Our target is a phage head completion protein from Synergistales, or possibly one domain of it: MRSTTTSIGDLRSRVIISRSERTPDGMGGWSIVPLELAVLWASVRVPSFENGVIAGGEVEIRTHIVRVRQTDITMSVQINDIVTWRGFKLVVKACRPLGREWVDFDCRLEAPE

Our starting binder is a nanobody: QVQLQESGGGLEQAGDSLRLSCAASGLTFSTYSMGWFRQAPGKEREFVAYIGASGSITYYTNSVKGRFTISRDNAKNTVYLQMNSLKPEDTAVYYCARERITSLSDLQNGGDYWGQGTQVTVSS

Structure prediction before any mutation:
């Protein structure tokens, strides 16, 4: 039995995946250019336990798992890309393909500013 | 197999308004950003504006900021460029493109699919 049985109907959350880059502003400083990578239906869940210790022994808190269909775009998502969900910013800390159908983004909730 | 077709270009006077449309066919339209670019005679193609798939993230080149508005209708697979307060400097062939954005360079250079272009001419 697959522990992650998922159908298209289970993807009920709308998420925006984005990346920020800097560009010179013409005045000796920098501007931030928001790059929207995708808008997707996703399943967003809170895992039942922390999942991740990164190199160097630090514990990296993974607060949310975002599941989307596997596409060229979702396979191009990188660590530190942002998943916006219900106005919250979820920072991608890992991308885990699940077979050929799905990919999970293990995310940390960014503190609100 | 994305196909893009621009329309709505024409001859206008300075100060006038014009709305360009870009009709797209392809199953991935709603998941990609779209951009408008323009190429004046004898010049390189330049970025004008982009809109994310959500419709909520937009970015404009400085020379059109405040005058042009990019929008999209995902139900119709169409991107629009509303051009107000036209100037002779806006004269160009306008192209829409599907953006495959992974970096700022991708945004400035456009995407992997382009339309044939529509001519906009603005007389003083």
């Amino acid at each position: 039995m697959r522990s992650t049985t998922t159908s298209i109907g289970d993807l009920r959350s709308r998420v925006i995946i984005s990346r920020s880059e800097r560009t010179p502003d013409g005045m000796g400083g920098w501007s931030i250019v928001p790059l929207e990578l995708a808008v997707l239906w996703a399943s967003v869940r809170v895992p039942s336990f922390e999942n991740g210790v990164i190199a160097g022994g630090e514990v990296e808190i993974r607060t949310h798992i975002v599941r989307v269909r596997q596409t060229d775009i979702t396979m191009s998502v990188q660590i530190n890309d942002i998943v916006t969900w219900r106005g919250f910013k979820l920072v991608v800390k890992a991308c885990r393909p699940l077979g050929r159908e799905w990919v999970d983004f293990d995310c940390r909730l960014e503190a609100p500013e | 197999q994305v196909q893009l077709q621009e329309s709505g270009g024409g001859l206008e006077q300075a100060g006038d308004s014009l709305r360009l449309s870009c009709a797209a066919s392809g199953l991935t339209f709603s998941t990609y950003s779209m951009g408008w670019f323009r190429q004046a005679p004898g010049k390189e193609r330049e970025f004008v504006a982009y809109i994310g798939a959500s419709g909520s993230i937009t970015y404009y080149t400085n020379s059109v900021k405040g005058r042009f508005t990019i929008s999209r209708d995902n139900a119709k697979n169409t991107v629009y460029l509303q051009m107000n307060s036209l100037k002779p400097e806006d004269t160009a062939v306008y192209y829409c493109a599907r953006e495959r954005i992974t970096s700022l360079s991708d945004l400035q250079n456009g995407g992997d699919y382009w339309g044939q272009g529509t001519q906009v001419t603005v007389s003083s």

The site runs along target strands, chiefly Val33 to Val39, beside a helical patch around Ile73. Numbering is sequential along each chain, not an antibody scheme. Every structure and outcome here is computed rather than measured.

We begin with Ala53 to Phe, Ser54 to Arg and Leu107 to Ile. Ala53 and Ser54, in CDR2, hydrogen-bond to target Glu36 and rest on its Val39 and Ile16, respectively; Leu107 grazes its Leu35. This variant's engagement with the target likely fades. No reliable pose emerges, perhaps because bulky side chains crowd CDR2.

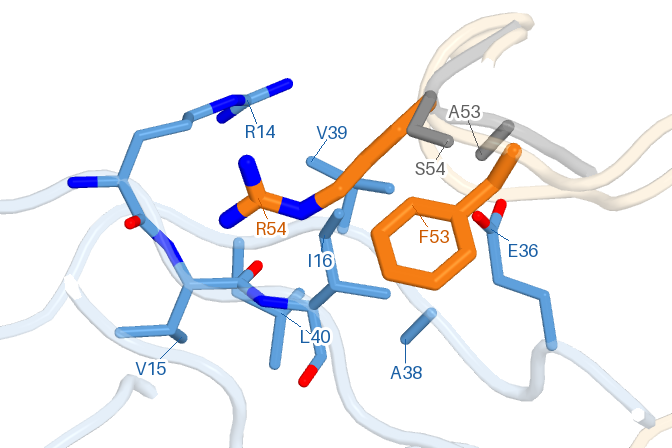
Ala53 to Phe and Ser54 to Arg on the earlier pose near target Glu36 and Val39, with old side chains gray, new ones orange and target residues blue. These views use one predicted model apiece and draw its polar contacts as dashes; the text goes by what most predictions agree on, which may be fewer bonds.

Back at the start, we change Ser33 to Pro and Ile101 to Val. Ser33 hydrogen-bonds to the backbone of target Glu36, and Ile101 lies against target Leu35 and Leu37. The predicted hold is stronger, making this the running best. Pro33 now covers target Leu37, Val101 keeps Leu35, and the binder's Tyr50, Ser56 and Arg100 gain contacts. The hydrophobic fit may be better, though we can't credit either mutation alone.

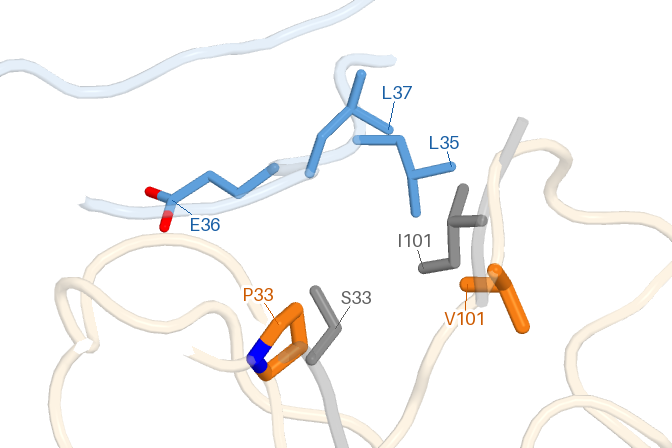
Ser33 to Pro and Ile101 to Val, with target Leu35, Glu36 and Leu37.

Next is Val101 to Tyr, at that contact with target Leu35. Our screen predicts weaker binding. Tyrosine only brushes target Leu37, and its CDR3 neighbours Arg100 and Ser103 lose contacts, suggesting that the ring displaces the loop.

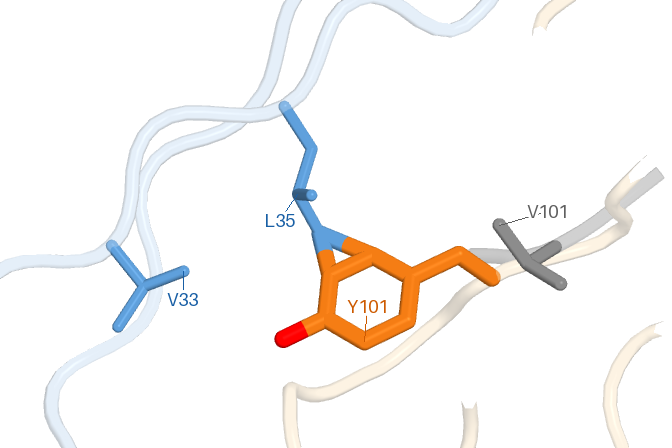
Val101 to Tyr, with target Val33 and Leu35.

Now Ile57 to Val, where isoleucine leans on target Pro34 and Glu36. Engagement likely remains steady, and the running best stays. Valine reaches both residues, so the extra carbon seems dispensable, although binder Ser56 loses a hydrogen bond.

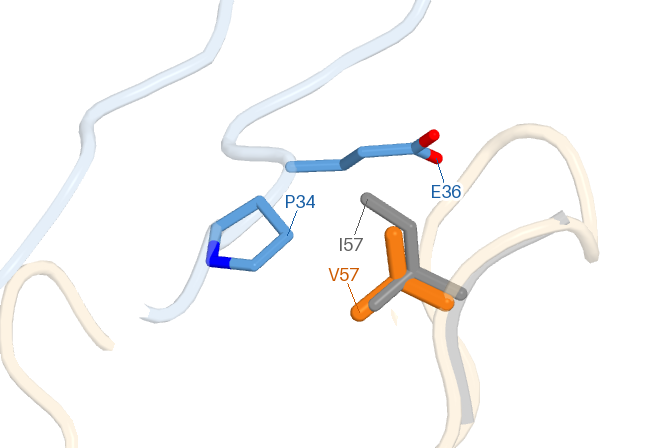
Ile57 to Val, with target Pro34 and Glu36.

Let's pair Ile57 to Val with Thr102 to Arg, replacing a threonine that touches target Leu37. The modelled hold is unchanged, so neither is kept. Arg102 forms a salt bridge with target Asp72 and hydrogen bonds with its Arg19, Asp72 and Ser76. Binder Ser103 loses its bond to target Glu21, which may offset those gains.

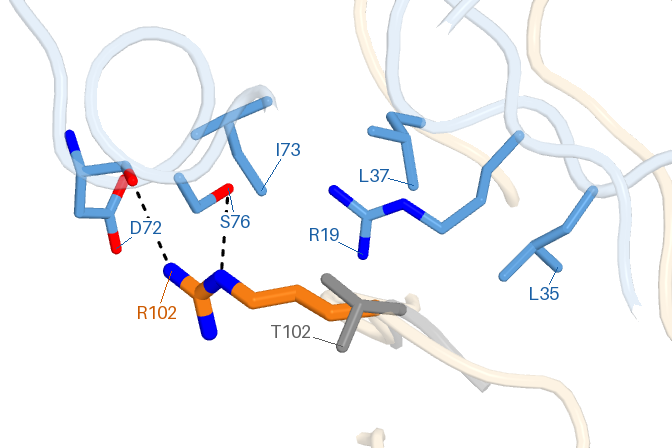
Thr102 to Arg, with target Arg19, Asp72 and Ser76.

We try those two again with Ala53 to Pro, where alanine meets target Glu36 and Val39. Binding is predicted to strengthen, and all three enter the running best. Proline gives up the backbone hydrogen bond but nestles against target Glu36, Ala38 and Val39. It alone separates this variant from the previous one, so its fit or rigidity probably supplies the gain.

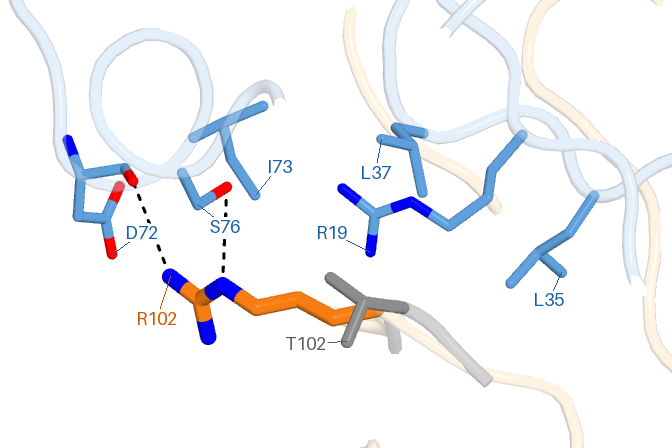
Thr102 to Arg in this variant, with target Arg19, Leu37 and Asp72.

Consider Thr31 to Lys with Val101 to His. Thr31 makes a backbone-to-backbone hydrogen bond with target Val39, while Val101 sits on target Leu35. Engagement likely fades sharply, and no dependable pose remains. Polar histidine may suit that hydrophobic spot poorly, but lysine could share the blame.

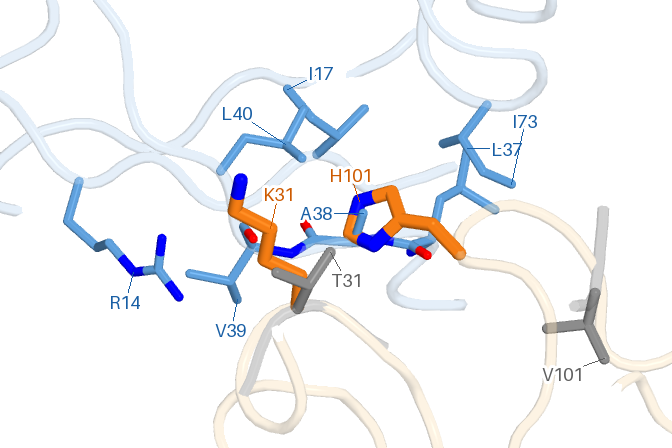
Thr31 to Lys and Val101 to His on the earlier pose, with target Leu37 and Val39.

Now Pro53 to Ile, Arg102 to Trp and Ser103 to Lys. Pro53 contacts target Glu36, Ala38 and Val39, Arg102 pairs with its Asp72, and Ser103 skims its Glu21 and Leu35. The predicted hold is weaker. Ile53 misses target Val39, Trp102 trades polar bonds for packing, and Lys103 stays peripheral. The binder's Thr31, Tyr59 and Arg100 also lose polar contacts, hinting at a wider shift that we can't assign to one mutation.

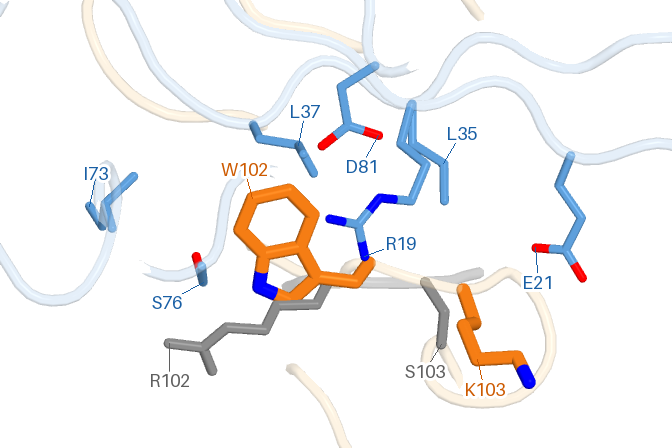
Arg102 to Trp and Ser103 to Lys, with target Arg19, Glu21 and Ser76.

What about Pro53 to Asp alone, against that same strand? Our screen predicts much weaker binding, without a trustworthy pose. A negative charge beside target Glu36 and nonpolar side chains is plausibly costly.

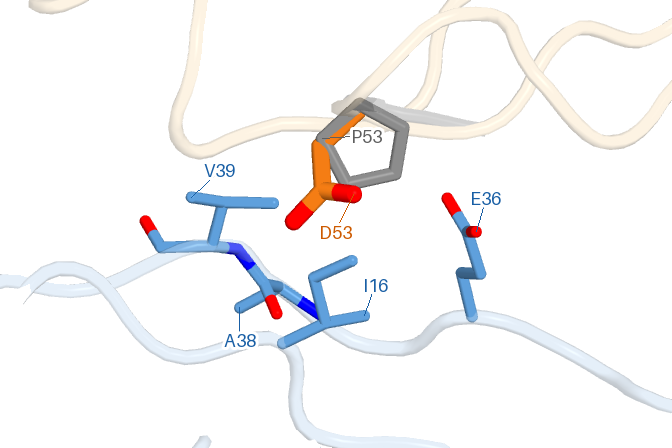
Pro53 to Asp on the earlier pose, with target Glu36, Ala38 and Val39.

In the same spot, we try Pro53 to Tyr. Engagement likely falls steeply. The binder cannot be placed with confidence, and the ring may simply be too large.

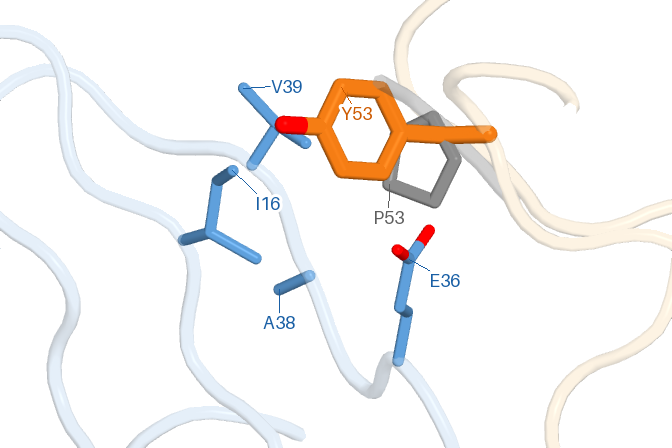
Pro53 to Tyr, with target Ile16, Glu36 and Val39.

Next come Pro53 to Ala and Val57 to Ser, the valine resting on target Pro34 and Glu36. The modelled hold is far weaker. Alanine recovers its original contacts, and serine hydrogen-bonds to the backbone of target Pro34. Since the earlier variant with Ala53, Val57 and Arg102 fared less badly, losing nonpolar packing at 57 probably contributes.

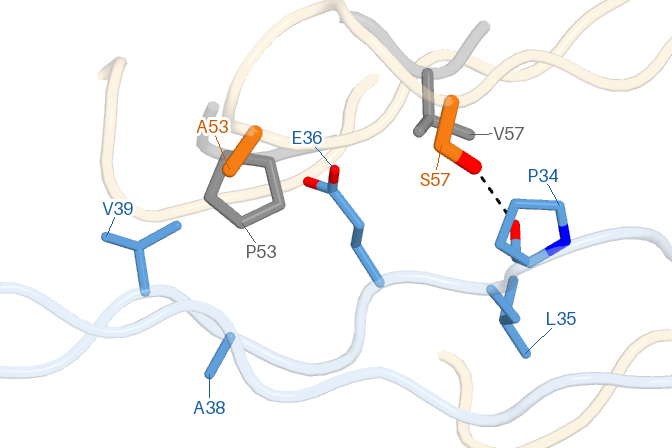
Pro53 to Ala and Val57 to Ser, with target Pro34, Glu36 and Val39.

In CDR1, we change Ser30 to Arg and Tyr32 to Gly. Ser30 lightly touches target Arg14 and Val39, and Tyr32 grazes target Ile73. Binding is predicted to weaken. Arg30 gains nothing, Gly32 has no stable contact, and binder Arg102 loses its salt bridge. Glycine may loosen the loop, or target Arg14 may repel the new arginine.

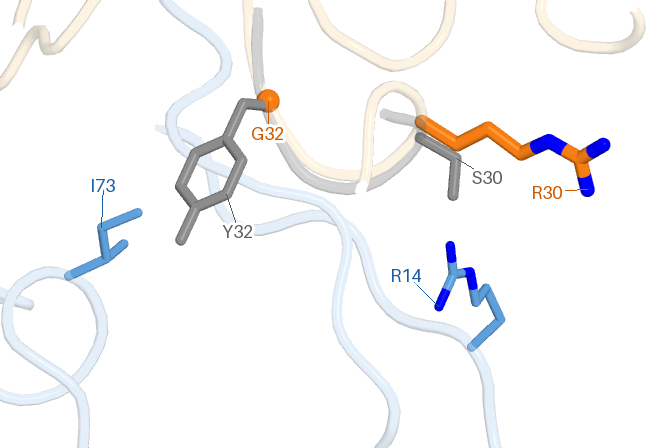
Ser30 to Arg and Tyr32 to Gly, with target Arg14 and Ile73.

Now Ser54 to His, where serine bonds to target Glu36 through both backbone and side chain. Engagement likely drops a long way. No convincing pose appears, suggesting that a ring cannot replace the small hydroxyl here.

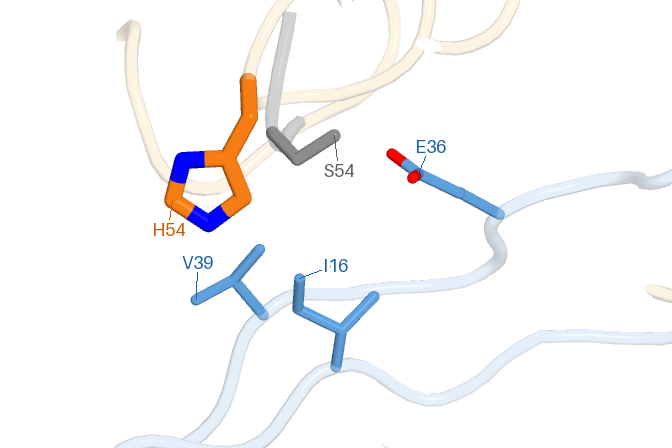
Ser54 to His, with target Ile16 and Glu36.

Take Val101 to Leu with Arg102 to Glu, at the contacts with target Leu35 and Asp72. The predicted hold is weaker. Leu101 still meets Leu35, but Glu102 retains only its backbone bond to target Arg19, and binder Arg100 also loses its salt bridge with Asp72. Charge repulsion is plausible, though leucine's part is unresolved.

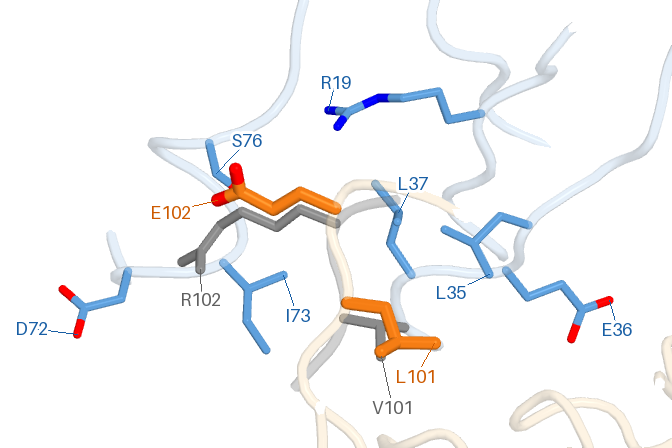
Val101 to Leu and Arg102 to Glu, with target Arg19, Leu35 and Asp72.

Then Arg102 to Trp by itself, replacing the residue bonded to target Arg19, Asp72 and Ser76. Our screen predicts unchanged binding, so arginine stays. Tryptophan keeps the backbone bond to Arg19 and spreads over target Leu37, Ile73 and Ser76, apparently compensating for the salt bridge.

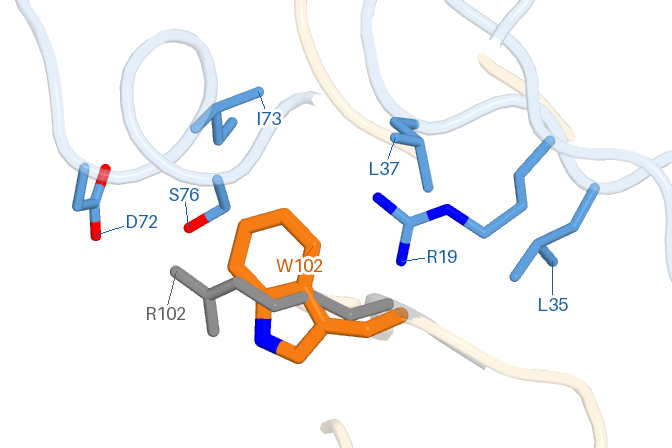
Arg102 to Trp, with target Leu37, Ile73 and Ser76.

We turn to Tyr59 to Phe. Tyrosine lies against target Val33 and hydrogen-bonds to the backbone of target Pro34. Engagement likely remains steady, and the running best stands. Phenylalanine keeps only the packing, so the hydroxyl seems to add little.

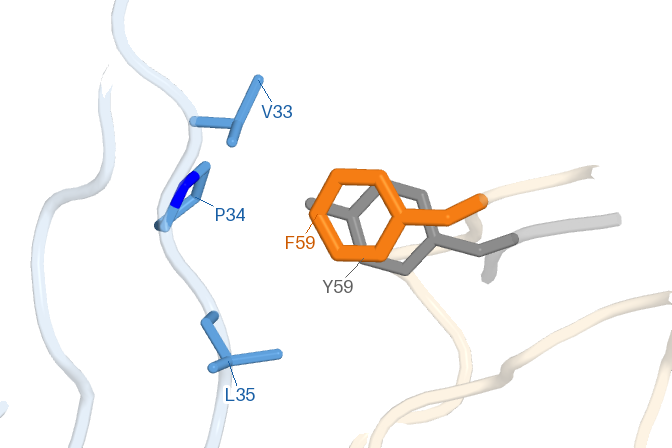
Tyr59 to Phe, with target Val33 and Pro34.

And Tyr59 to Leu, facing those same residues? The predicted hold is stronger, and this becomes the running best. Leucine contacts target Val33 just as phenylalanine does, so the contacts don't explain the gain.

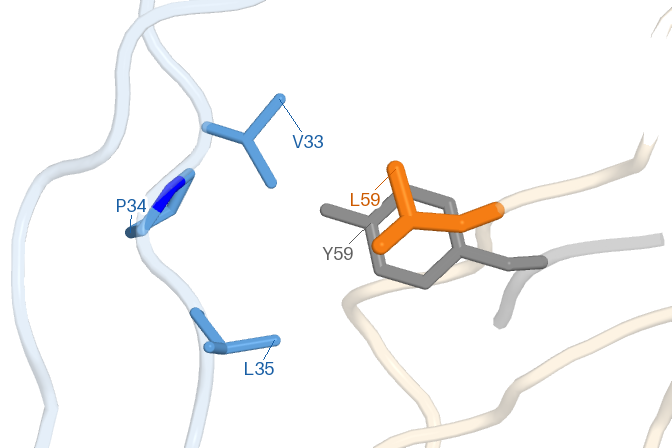
Tyr59 to Leu, with target Val33 and Pro34.

That is our best design overall, carrying Ser33 to Pro, Ala53 to Pro, Ile57 to Val, Tyr59 to Leu, Ile101 to Val and Thr102 to Arg. It is predicted to bind far better than the start, with moderate confidence in the modelled interface.

Here is its sequence: QVQLQESGGGLEQAGDSLRLSCAASGLTFSTYPMGWFRQAPGKEREFVAYIGPSGSVTLYTNSVKGRFTISRDNAKNTVYLQMNSLKPEDTAVYYCARERVRSLSDLQNGGDYWGQGTQVTVSS

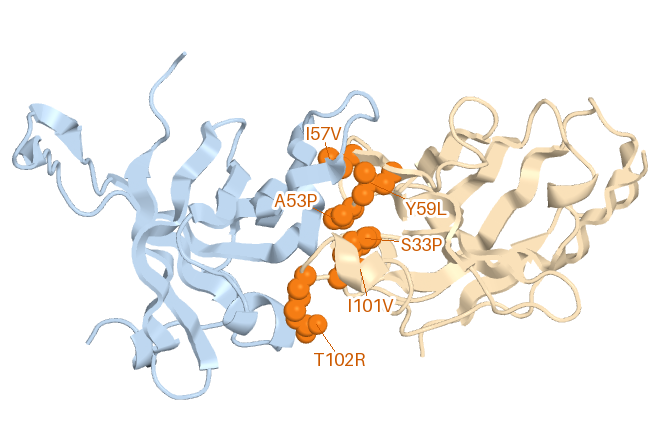
The final complex, with the target pale blue, the binder pale orange and side chains changed from the start as orange spheres.

So what does this target want? The predictions favor compact nonpolar side chains along its Val33 to Val39 strand: proline at binder positions 33 and 53, valine or isoleucine at 57, leucine at 59 and valine at 101. They favor keeping the small Ser54 bonded to target Glu36, while binder Thr31 and Leu104 supply backbone bonds to target Val39 and Glu21. At the helical patch, binder Arg100 pairs with target Asp72, and position 102 accepts arginine or tryptophan.

The predictions argue against aromatic bulk at binder positions 53, 54 and 101, and against an acid at 53. Less certainly, because other mutations come with them, they also disfavor serine at 57, glutamate at 102 and glycine at 32.